# Mutations in a minibinder against a Rothia HD domain-containing protein

The target is an HD domain-containing protein from Rothia.

Target sequence: MGEFRLRRPTAGVKCWYQLPFRIGLAQRTGTVAGAVNSQESKPTEVLMSNSYYKEMVRLADSIADKAHEGQTDRNGWPYISHPRRVALGARKLVSEMAAATHPDSSLEELKTEAQIVALLHDTVEDTGVSLAYLARHFSARIVDAIDALTHRPGESRESYLSRVRVNDLARLVKLADIADNTDPHRLALLPEPTRSTLMIKYEHSLKLLHLND

Starting binder sequence: MSITEKLPKLMKIIDTLQKLMVVASSSSSSSEEKKVKKKLKNGNGLEDVRDGLRELIEELEEAAEEDDDPEADFLRRLGKDALKAAERLEKRRR

Predicted starting complex, target first:
């Protein structure tokens, strides 16, 4: 039984991408029996899948890049850098979970879905992008995960994270999101008390995401 | 250079940039921090980061075009984000 624990920034800690992610392995990973054959039989299915993957990730990146244009994160980076780092973290997390539970099965599809959701995860909440617009381009699985990751007006953090926790893809992306937000080098750029307040918030969020683990 | 080698290289450069940003934002006046801040003001460490990012971005751009490699294109875009952040840090030091 694995338990994800977010470490406080300390001297000598490597960046978030170099640290192993640890999450509850009892959660579904989005892999189901027969999911590998979700596409209809086609002579060039492998080549179409690679081209499709490239197109969908590029489209998601373009939408997010335009939506966040002109926005800057708390540390002075273009805001789009955060969704891009979360996308890398989410792909890495899929690899770690798949190696532990479902080696080689649906690996690239799930990585692609996680990458797309990560790239778009703040667009509905923080920009003028709508779920209806995203539904024109992305699968229901991807759009539902983005919806779960979109905080609603007046929603408590507990209610929001409950919605995230029960959506496997959203939960995976949220864990990568928290890991990026709590990167020790990025946190070190924040003044007190902001840094401590955010650490308490994210520690509580991780606890809520791991309920029933 | 393969994508497997490019990702760790990019993340190492980003890590170095983040460390430089932490030093630049410190309000501490210890003699050690003053020496690092003076080096940062002179631009040696930051110029190495910017040069490394420019070189890597060029390599990733070539890979993305020649191999139609979506991972290379993605890393190129993240590298450009890092370069913008490094340039923003450089402007604040002037």
């Amino acid at each position: 039984m694995g338990e994800f624990r977010l470490r406080r920034p300390t001297a000598g800690v490597k960046c978030w991408y170099q640290l192993p992610f640890r999450i509850g392995l009892a959660q579904r990973t989005g892999t189901v029996a027969g999911a590998v054959n979700s596409q209809e039989s086609k002579p060039t299915e492998v080549l179409m899948s690679n081209s499709y993957y490239k197109e969908m990730v590029r489209l998601a990146d373009s939408i997010a890049d335009k939506a966040h244009e002109g926005q800057t994160d708390r540390n002075g980076w273009p805001y789009i850098s955060h969704p891009r780092r979360v996308a890398l973290g989410a792909r890495k997390l899929v690899s770690e979970m798949a190696a532990a539970t479902h080696p080689d099965s649906s690996l690239e599809e799930l990585k692609t879905e996680a990458q797309i959701v990560a790239l778009l995860h703040d667009t509905v909440e923080d920009t003028g992008v709508s779920l209806a617009y995203l539904a024109r381009h992305f699968s229901a699985r991807i759009v539902d995960a983005i919806d779960a990751l979109t905080h609603r007006p007046g929603e408590s953090r507990e209610s929001y994270l409950s919605r995230v926790r029960v959506n496997d893809l959203a939960r995976l992306v949220k864990l990568a999101d928290i890991a990026d937000n709590t990167d020790p080098h990025r946190l070190a750029l924040l003044p007190e008390p902001t840094r401590s307040t955010l650490m308490i918030k994210y520690e509580h969020s991780l606890k809520l995401l791991h309920l029933n683990d | 250079m393969s994508i497997t080698e490019k990702l760790p290289k990019l993340m190492k450069i980003i890590d170095t940039l983040q460390k430089l940003m932490v030093v630049a934002s410190s309000s501490s006046s210890s003699s050690e921090e003053k020496k690092v801040k003076k080096k940062l003001k002179n631009g040696n460490g930051l110029e190495d980061v910017r040069d490394g990012l420019r070189e890597l971005i060029e390599e990733l751009e070539e890979a993305a075009e020649e191999d139609d490699d979506p991972e290379a294109d993605f890393l190129r875009r993240l590298g450009k984000d890092a370069l913008k952040a490094a340039e923003r840090l450089e402007k604040r030091r002037r």

All structures and binding outcomes here are computed predictions, not experimental measurements.

## 1. Q18E/S25D/A82Y/R88E

In the binder's first helix, Gln18 rests against target His185 and Ser25 grazes target Leu189. In its fourth helix, Ala82 lies on target Trp77 and Arg88 hydrogen-bonds to the backbone of target Gly76.

Against the target, this variant is predicted to perform far worse than the starting design. No reliable binding mode emerges. Crowding at Trp77 or loss of the hydrogen bond could contribute, but the mutations cannot be separated.

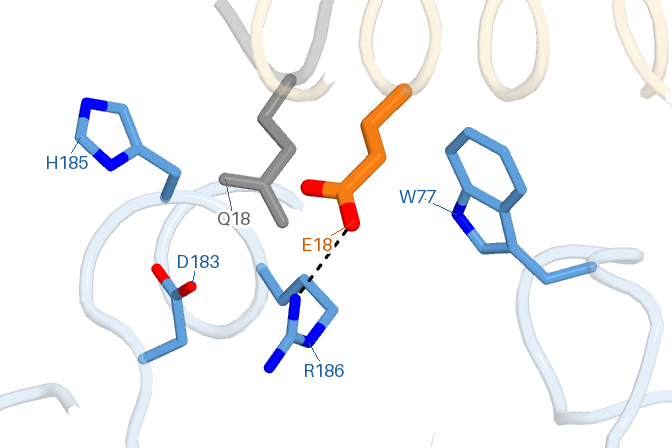
Q18E near target Trp77, His185 and Arg186, with the old side chain gray, the new one orange and target residues blue. Throughout, dashed lines are the polar contacts of just the one model drawn; some don't hold up in repeat predictions, and the text doesn't count them.

## 2. E71Q/L78Y

Both positions lie in the binder's fourth helix. Glu71 has no persistent contact, while Leu78 sits against target Ser81 and Arg85.

Introduced into this binder, E71Q/L78Y is a predicted improvement for binding and is carried forward. Gln71 hydrogen-bonds to target Gln115, and Tyr78 extends the leucine's contacts to target Trp77, Arg84 and Leu88, although the binder loses touch with target Tyr17. The new hydrogen bond and the ring's broader surface may both help.

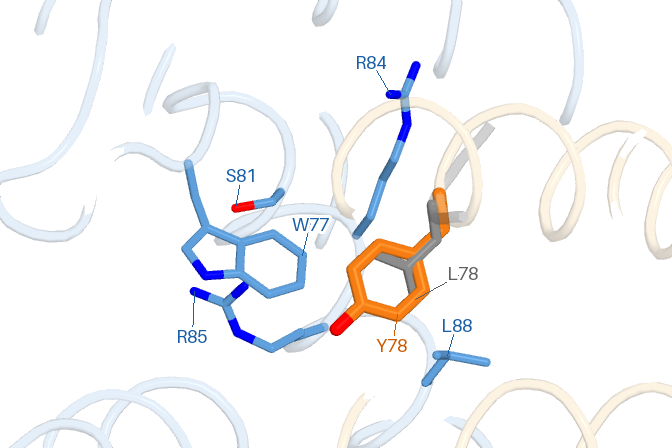
L78Y with target Trp77, Ser81, Arg84, Arg85 and Leu88.

## 3. D67E/A85D

Binder Asp67, in the third helix, brushes target Lys54, and binder Ala85 lies against target Trp77.

The model suggests that D67E/A85D greatly hinders recognition of the target. The binder shifts, Glu67 has no stable partner, and Asp85 only grazes target Pro78. A carboxylate, costly to strip of water, probably suits the tryptophan surface less well than a methyl group.

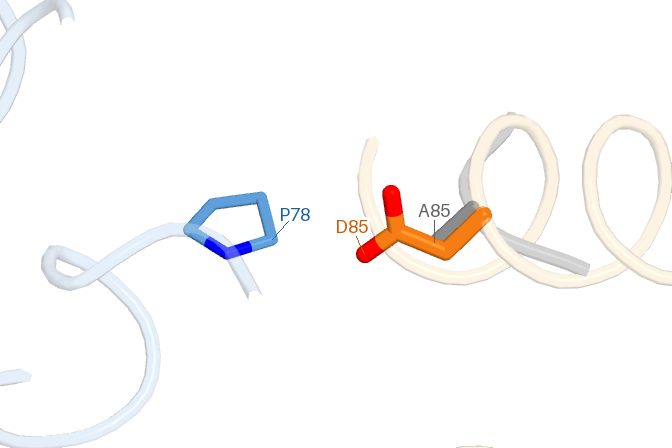
A85D beside target Pro78, with the old binder superimposed on the new pose.

## 4. R77Y/D81I

Binder Arg77 forms a salt bridge with target Asp61 and a hydrogen bond with target Ser62. One turn along, binder Asp81 pairs with target Arg84 and touches target Trp77, Pro78 and Ser81.

With R77Y/D81I, expected binding is much looser, and the model cannot place the binder with confidence. Neither replacement is charged, so the loss of complementary charge pairs is a likely cause.

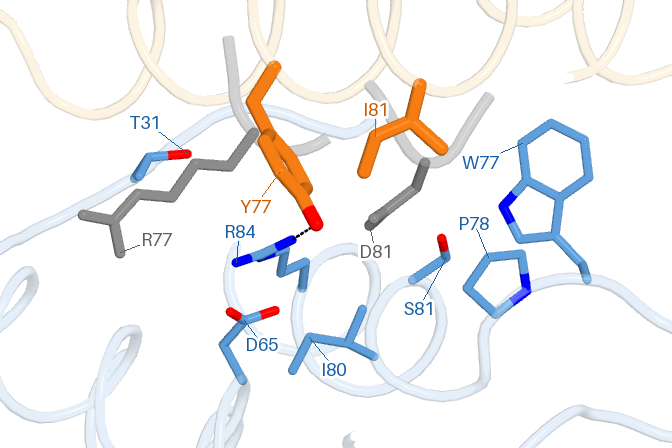
R77Y/D81I near target Asp65, Trp77, Pro78, Ser81 and Arg84.

## 5. D69Y/F74K

Binder Asp69, in a loop, lightly touches target Arg58. Binder Phe74 nestles among target Arg84, Ala87, Leu88 and Leu119.

Should D69Y/F74K be adopted, the target is predicted to be held far more weakly. No dependable complex forms. Lysine would bring a positive charge into a largely nonpolar patch beside an arginine, which may be the main penalty.

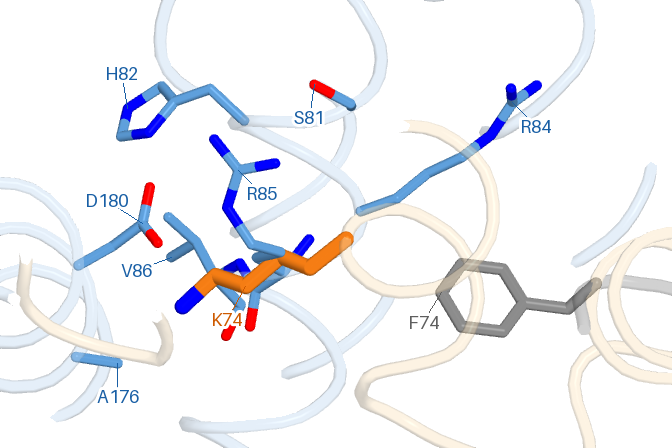
F74K near target Ser81, Arg84 and Arg85, with the variant superimposed on the earlier pose.

## 6. L17A/D73I/D81I/A85H

Binder Leu17 and Ala85 both contact target Trp77. Binder Asp73 and Asp81 form salt bridges with target Arg58 and Arg84, respectively.

This form is predicted to perform far worse than the best design so far, and its placement is uncertain. It removes charge pairs and reshapes the surface around the tryptophan, either of which could be responsible.

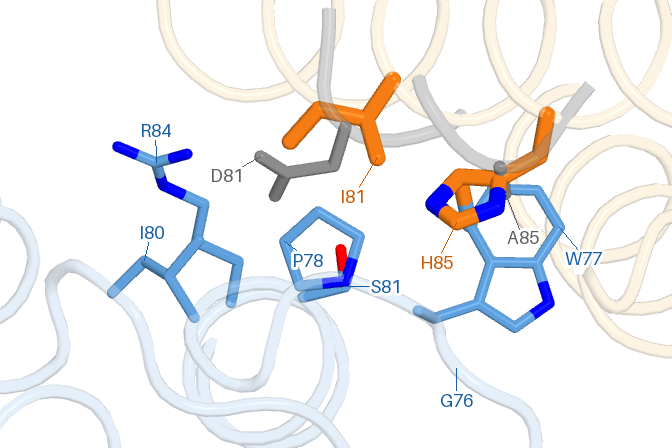
D81I/A85H with target Trp77, Pro78, Ser81 and Arg84.

## 7. L17A/P70T

Binder Leu17 leans on target Trp77, while binder Pro70, at the start of the fourth helix, meets target Lys54, Val57 and Arg58.

In this binder, L17A/P70T is a large predicted setback, leaving no credible docking arrangement. Alanine may be too short to reach the tryptophan, and threonine lacks the rigid ring that may help set the start of the helix.

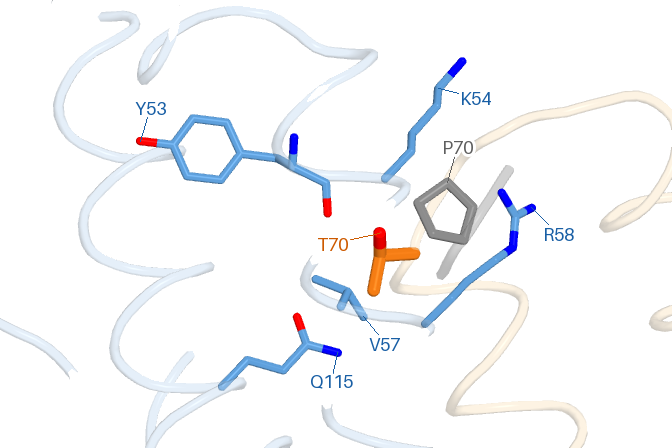
P70T near target Lys54, Val57 and Arg58, with the variant overlaid on the earlier pose.

## 8. D73V/F74Y/L75R/K84E

Along the binder's fourth helix, Asp73 pairs with target Arg58, and Phe74 occupies the patch around target Leu88 and Leu119. Binder Leu75 grazes target Leu88, and binder Lys84 rests on target Pro78.

The model suggests that these mutations severely impair recognition, and it finds no convincing pose. A hydroxyl and a positive charge near the target's leucines plausibly hurt, though no mutation is tested alone.

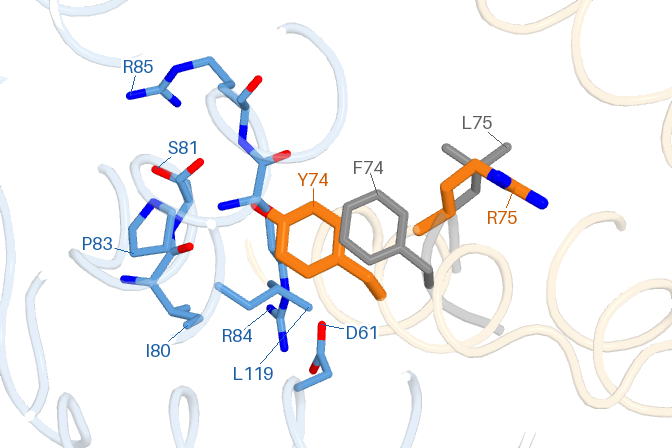
F74Y/L75R near target Arg84, Arg85 and Leu119, with the variant placed on the earlier pose.

## 9. D69Y/Q71F/R77H/Y78D

Binder Asp69 skims target Arg58, Gln71 hydrogen-bonds to target Gln115, and Arg77 pairs with target Asp61. Binder Tyr78 spans the surface from target Trp77 to Leu88.

If these mutations are introduced, predicted binding is much looser, with no well-defined complex. Histidine is shorter than arginine and mostly neutral, and aspartate lacks tyrosine's broad face, so several interactions probably disappear together.

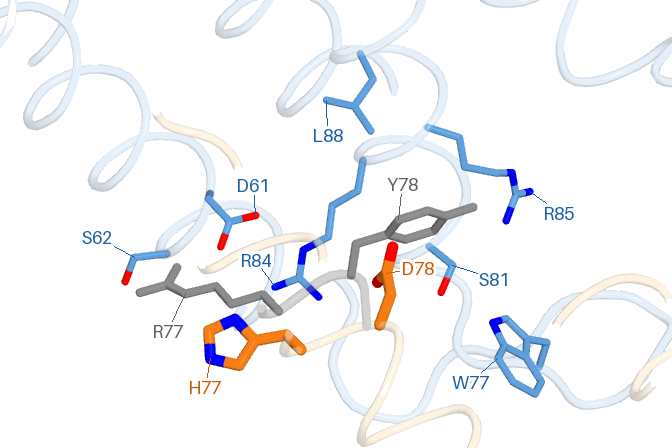
R77H/Y78D with target Asp61, Ser62, Trp77, Arg85 and Leu88.

## 10. P70L/F74N

Binder Pro70 contacts target Lys54, Val57 and Arg58, and binder Phe74 fills the patch at target Leu88 and Leu119.

Should P70L/F74N be adopted, the modelled hold on the target is weaker. Leu70 keeps Lys54 and Val57 but loses Arg58, and Asn74 makes only glancing contacts. Hydrogen bonds to target Gln115 and Ser62 also disappear. A small polar amide seems a poor fit for this nonpolar patch.

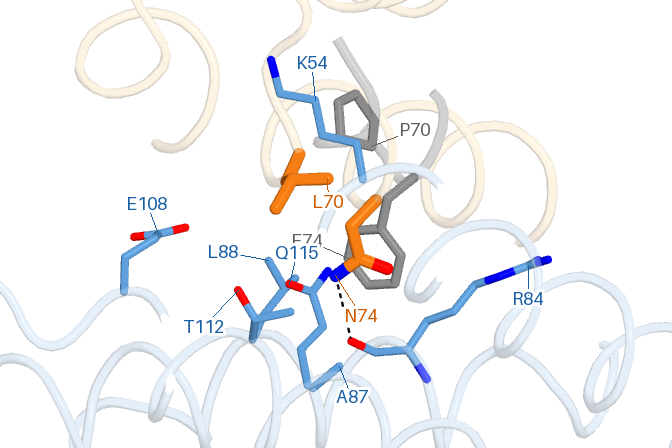
P70L/F74N with target Lys54, Arg84, Leu88 and Gln115.

## 11. Y78F/D81T/K84E/A85F

Binder Tyr78, Asp81 and Ala85 all touch target Trp77. Asp81 also pairs with target Arg84, and binder Lys84 lies on target Pro78.

This variant is predicted to perform far worse than the best design so far. The binder shifts: Phe78 loses Trp77, Thr81 offers Arg84 only a hydrogen bond, and Glu84 loses its contact. Phe85 touches both Trp77 and Pro78, but its bulk may displace the helix, compounding the loss of the salt bridge.

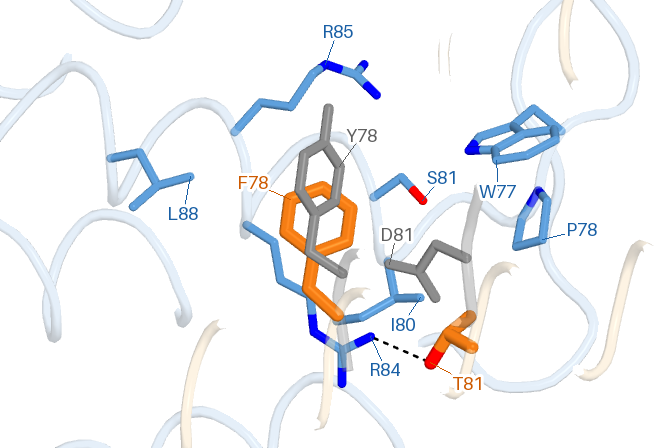
Y78F/D81T with target Trp77, Pro78, Ser81, Arg84 and Arg85.

## 12. I14Y/A64E/K84V/R88W

Binder Ile14 contacts target Trp77, and Ala64, in the third helix, grazes target Arg58. Binder Lys84 and Arg88 meet the target loop at Pro78 and Gly76, respectively.

Together, these mutations are a major setback for predicted binding, and no trustworthy pose remains. The larger rings may crowd the loop, and tryptophan is unlikely to reproduce arginine's hydrogen bond to its backbone.

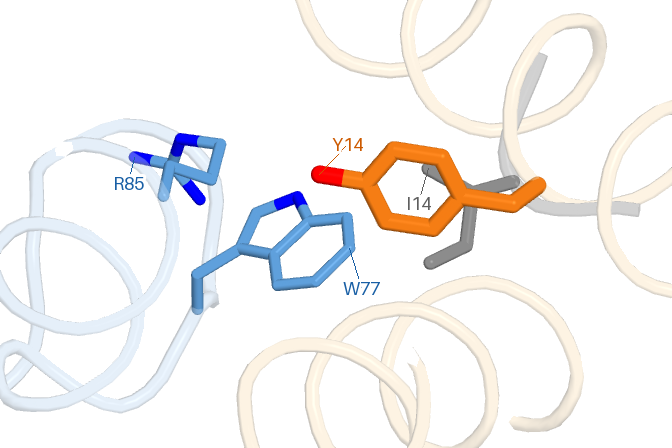
I14Y near target Trp77 and Arg85, with the variant superimposed on the earlier pose.

## 13. L17F/K41R

Binder Leu17 lies against target Trp77, whereas Lys41, in the second helix, has no lasting target contact.

The model suggests that L17F/K41R strongly hinders recognition. Yet Phe17 still meets Trp77, Arg41 stays uninvolved, and the binder gains contacts with target Leu88 and Leu189. The contacts do not explain this result.

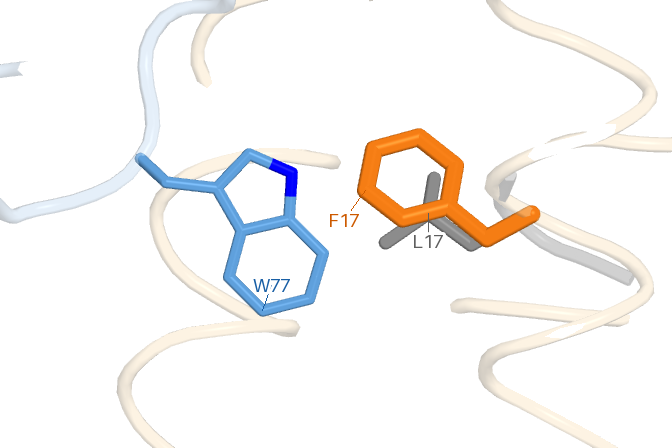
L17F beside target Trp77.

## 14. Q18L/V22A/F74I/R93L

Binder Gln18 and Val22 contact target His185, and Val22 also touches target Ala188. Binder Phe74 sits in the patch around target Leu88, while binder Arg93 has no steady partner.

With these mutations, predicted binding is tighter, and the variant becomes the best design so far. Leu18 lies on target Trp77 and Arg186, Ala22 grazes target Leu189, Ile74 retains target Arg84 and Leu88, and Leu93 remains uninvolved. Binder Leu7 and Met21 regain target Tyr17 and Leu189, respectively, while binder Tyr78 loses Arg84 and Leu88. Added nonpolar cover for Trp77 may explain the gain, but no single mutation can be credited.

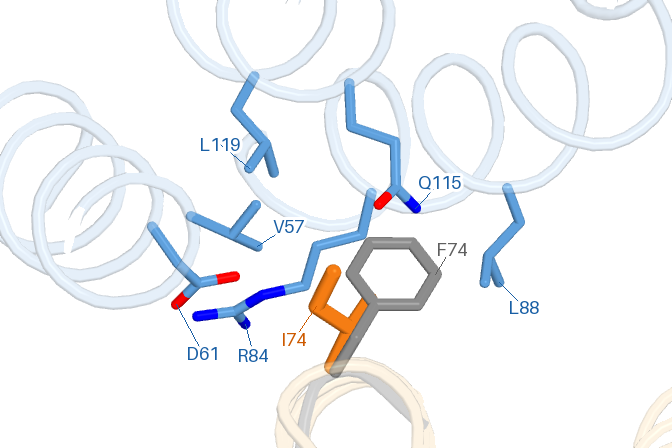
F74I with target Arg84, Leu88 and Leu119, with the old binder superimposed on the new pose.

## 15. I14V/D73E

Binder Ile14 touches target Trp77, and binder Asp73 forms a salt bridge with target Arg58.

Should I14V/D73E be adopted, the target is expected to be held about equally tightly, and the pair is not retained. Val14 still reaches Trp77, but Glu73 loses the salt bridge. That bridge may be dispensable, or new contacts from binder Asp15 to target Tyr17 and His185 may compensate.

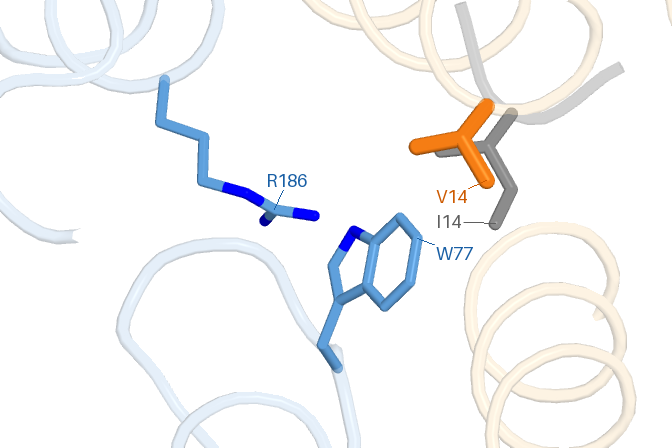
I14V with target Trp77 and Arg186.

## 16. D67N/Y78W/D81F/R88F

Binder Asp67 brushes target Lys54. Binder Tyr78 contacts target Trp77, Ser81 and Arg85 and now hydrogen-bonds to target Arg186. Binder Asp81 pairs with target Arg84, and binder Arg88 bonds to the backbone of target Gly76.

This form is predicted to perform far worse than the best design so far and cannot be reliably positioned. The new aromatic side chains probably sacrifice polar interactions while crowding the helix face.

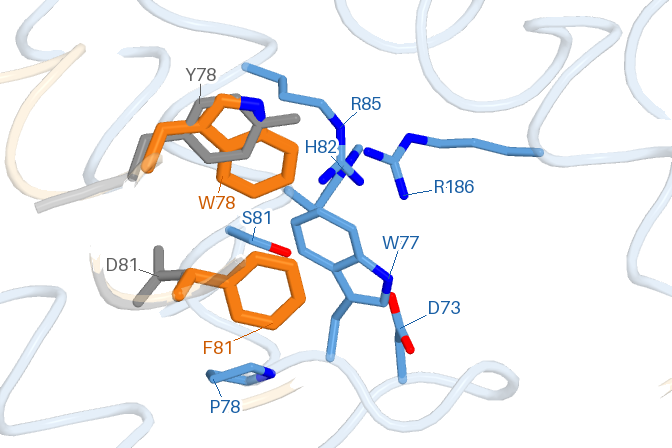
Y78W/D81F near target Trp77, Ser81, Arg85 and Arg186, with the variant overlaid on the earlier pose.

## 17. L18M/D81L

Binder Leu18 rests on target Trp77 and Arg186. Binder Asp81 touches target Pro78 and Ser81 and pairs with target Arg84.

Introduced here, L18M/D81L is a large predicted setback, with no settled binding mode. Since methionine is a conservative replacement, the lost carboxylate is the likelier cause. Every variant replacing Asp81 fares far worse, though each carries other mutations.

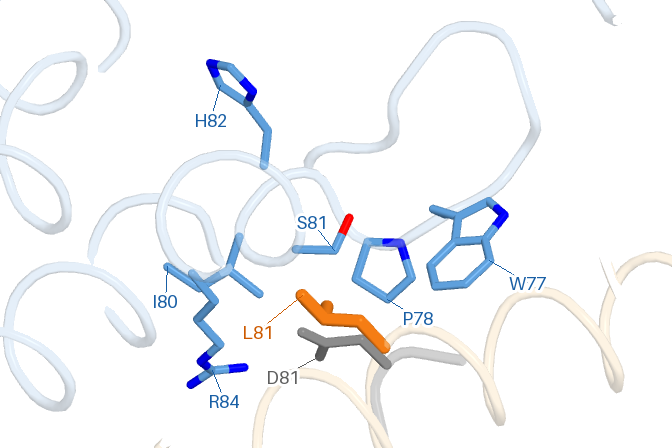
D81L near target Pro78, Ser81 and Arg84, with the variant placed on the earlier pose.

## The resulting design and the target's preferences

The best design overall is variant 14, which carries Q18L/V22A/E71Q/F74I/L78Y/R93L. It is predicted to bind better than the starting design, with a confidently modelled interface.

Final binder sequence: MSITEKLPKLMKIIDTLLKLMAVASSSSSSSEEKKVKKKLKNGNGLEDVRDGLRELIEELEEAAEEDDDPQADILRRYGKDALKAAERLEKRLR

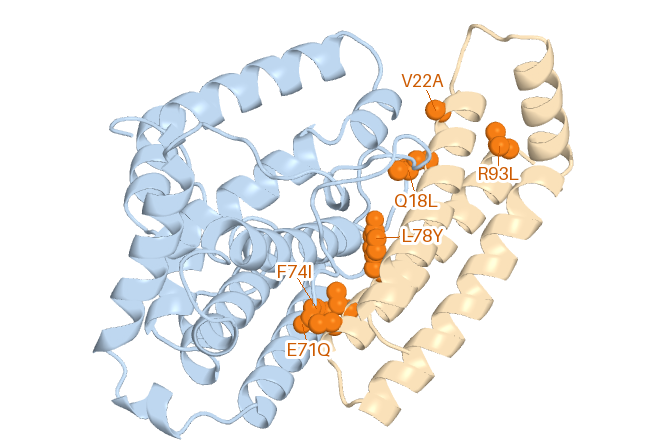
The final complex, with the target pale blue, the binder pale orange and side chains that differ from the start as orange spheres.

The predictions favor a close, mostly nonpolar fit around target Trp77, supplied by binder Ile14, Leu17, Leu18, Met21, Tyr78, Ala82 and Ala85. Valine appears tolerated at binder position 14. Variants that enlarge either alanine or replace Leu17 or Tyr78 all fare poorly. At binder position 74, facing target Leu88, the predictions favor a hydrophobic residue such as isoleucine or phenylalanine.

They also favor specific polar partners: binder Asp81 for target Arg84, binder Arg77 for target Asp61, binder Gln71 for target Gln115, and binder Arg88 for the backbone of target Gly76. Binder Pro70 appears worth keeping, whereas the salt bridge from binder Asp73 seems less important.

Because every variant combines mutations, these preferences are inferences. The predictions argue most consistently against removing the carboxylate at binder position 81, placing polar groups at position 74, and adding bulk or charge at position 85.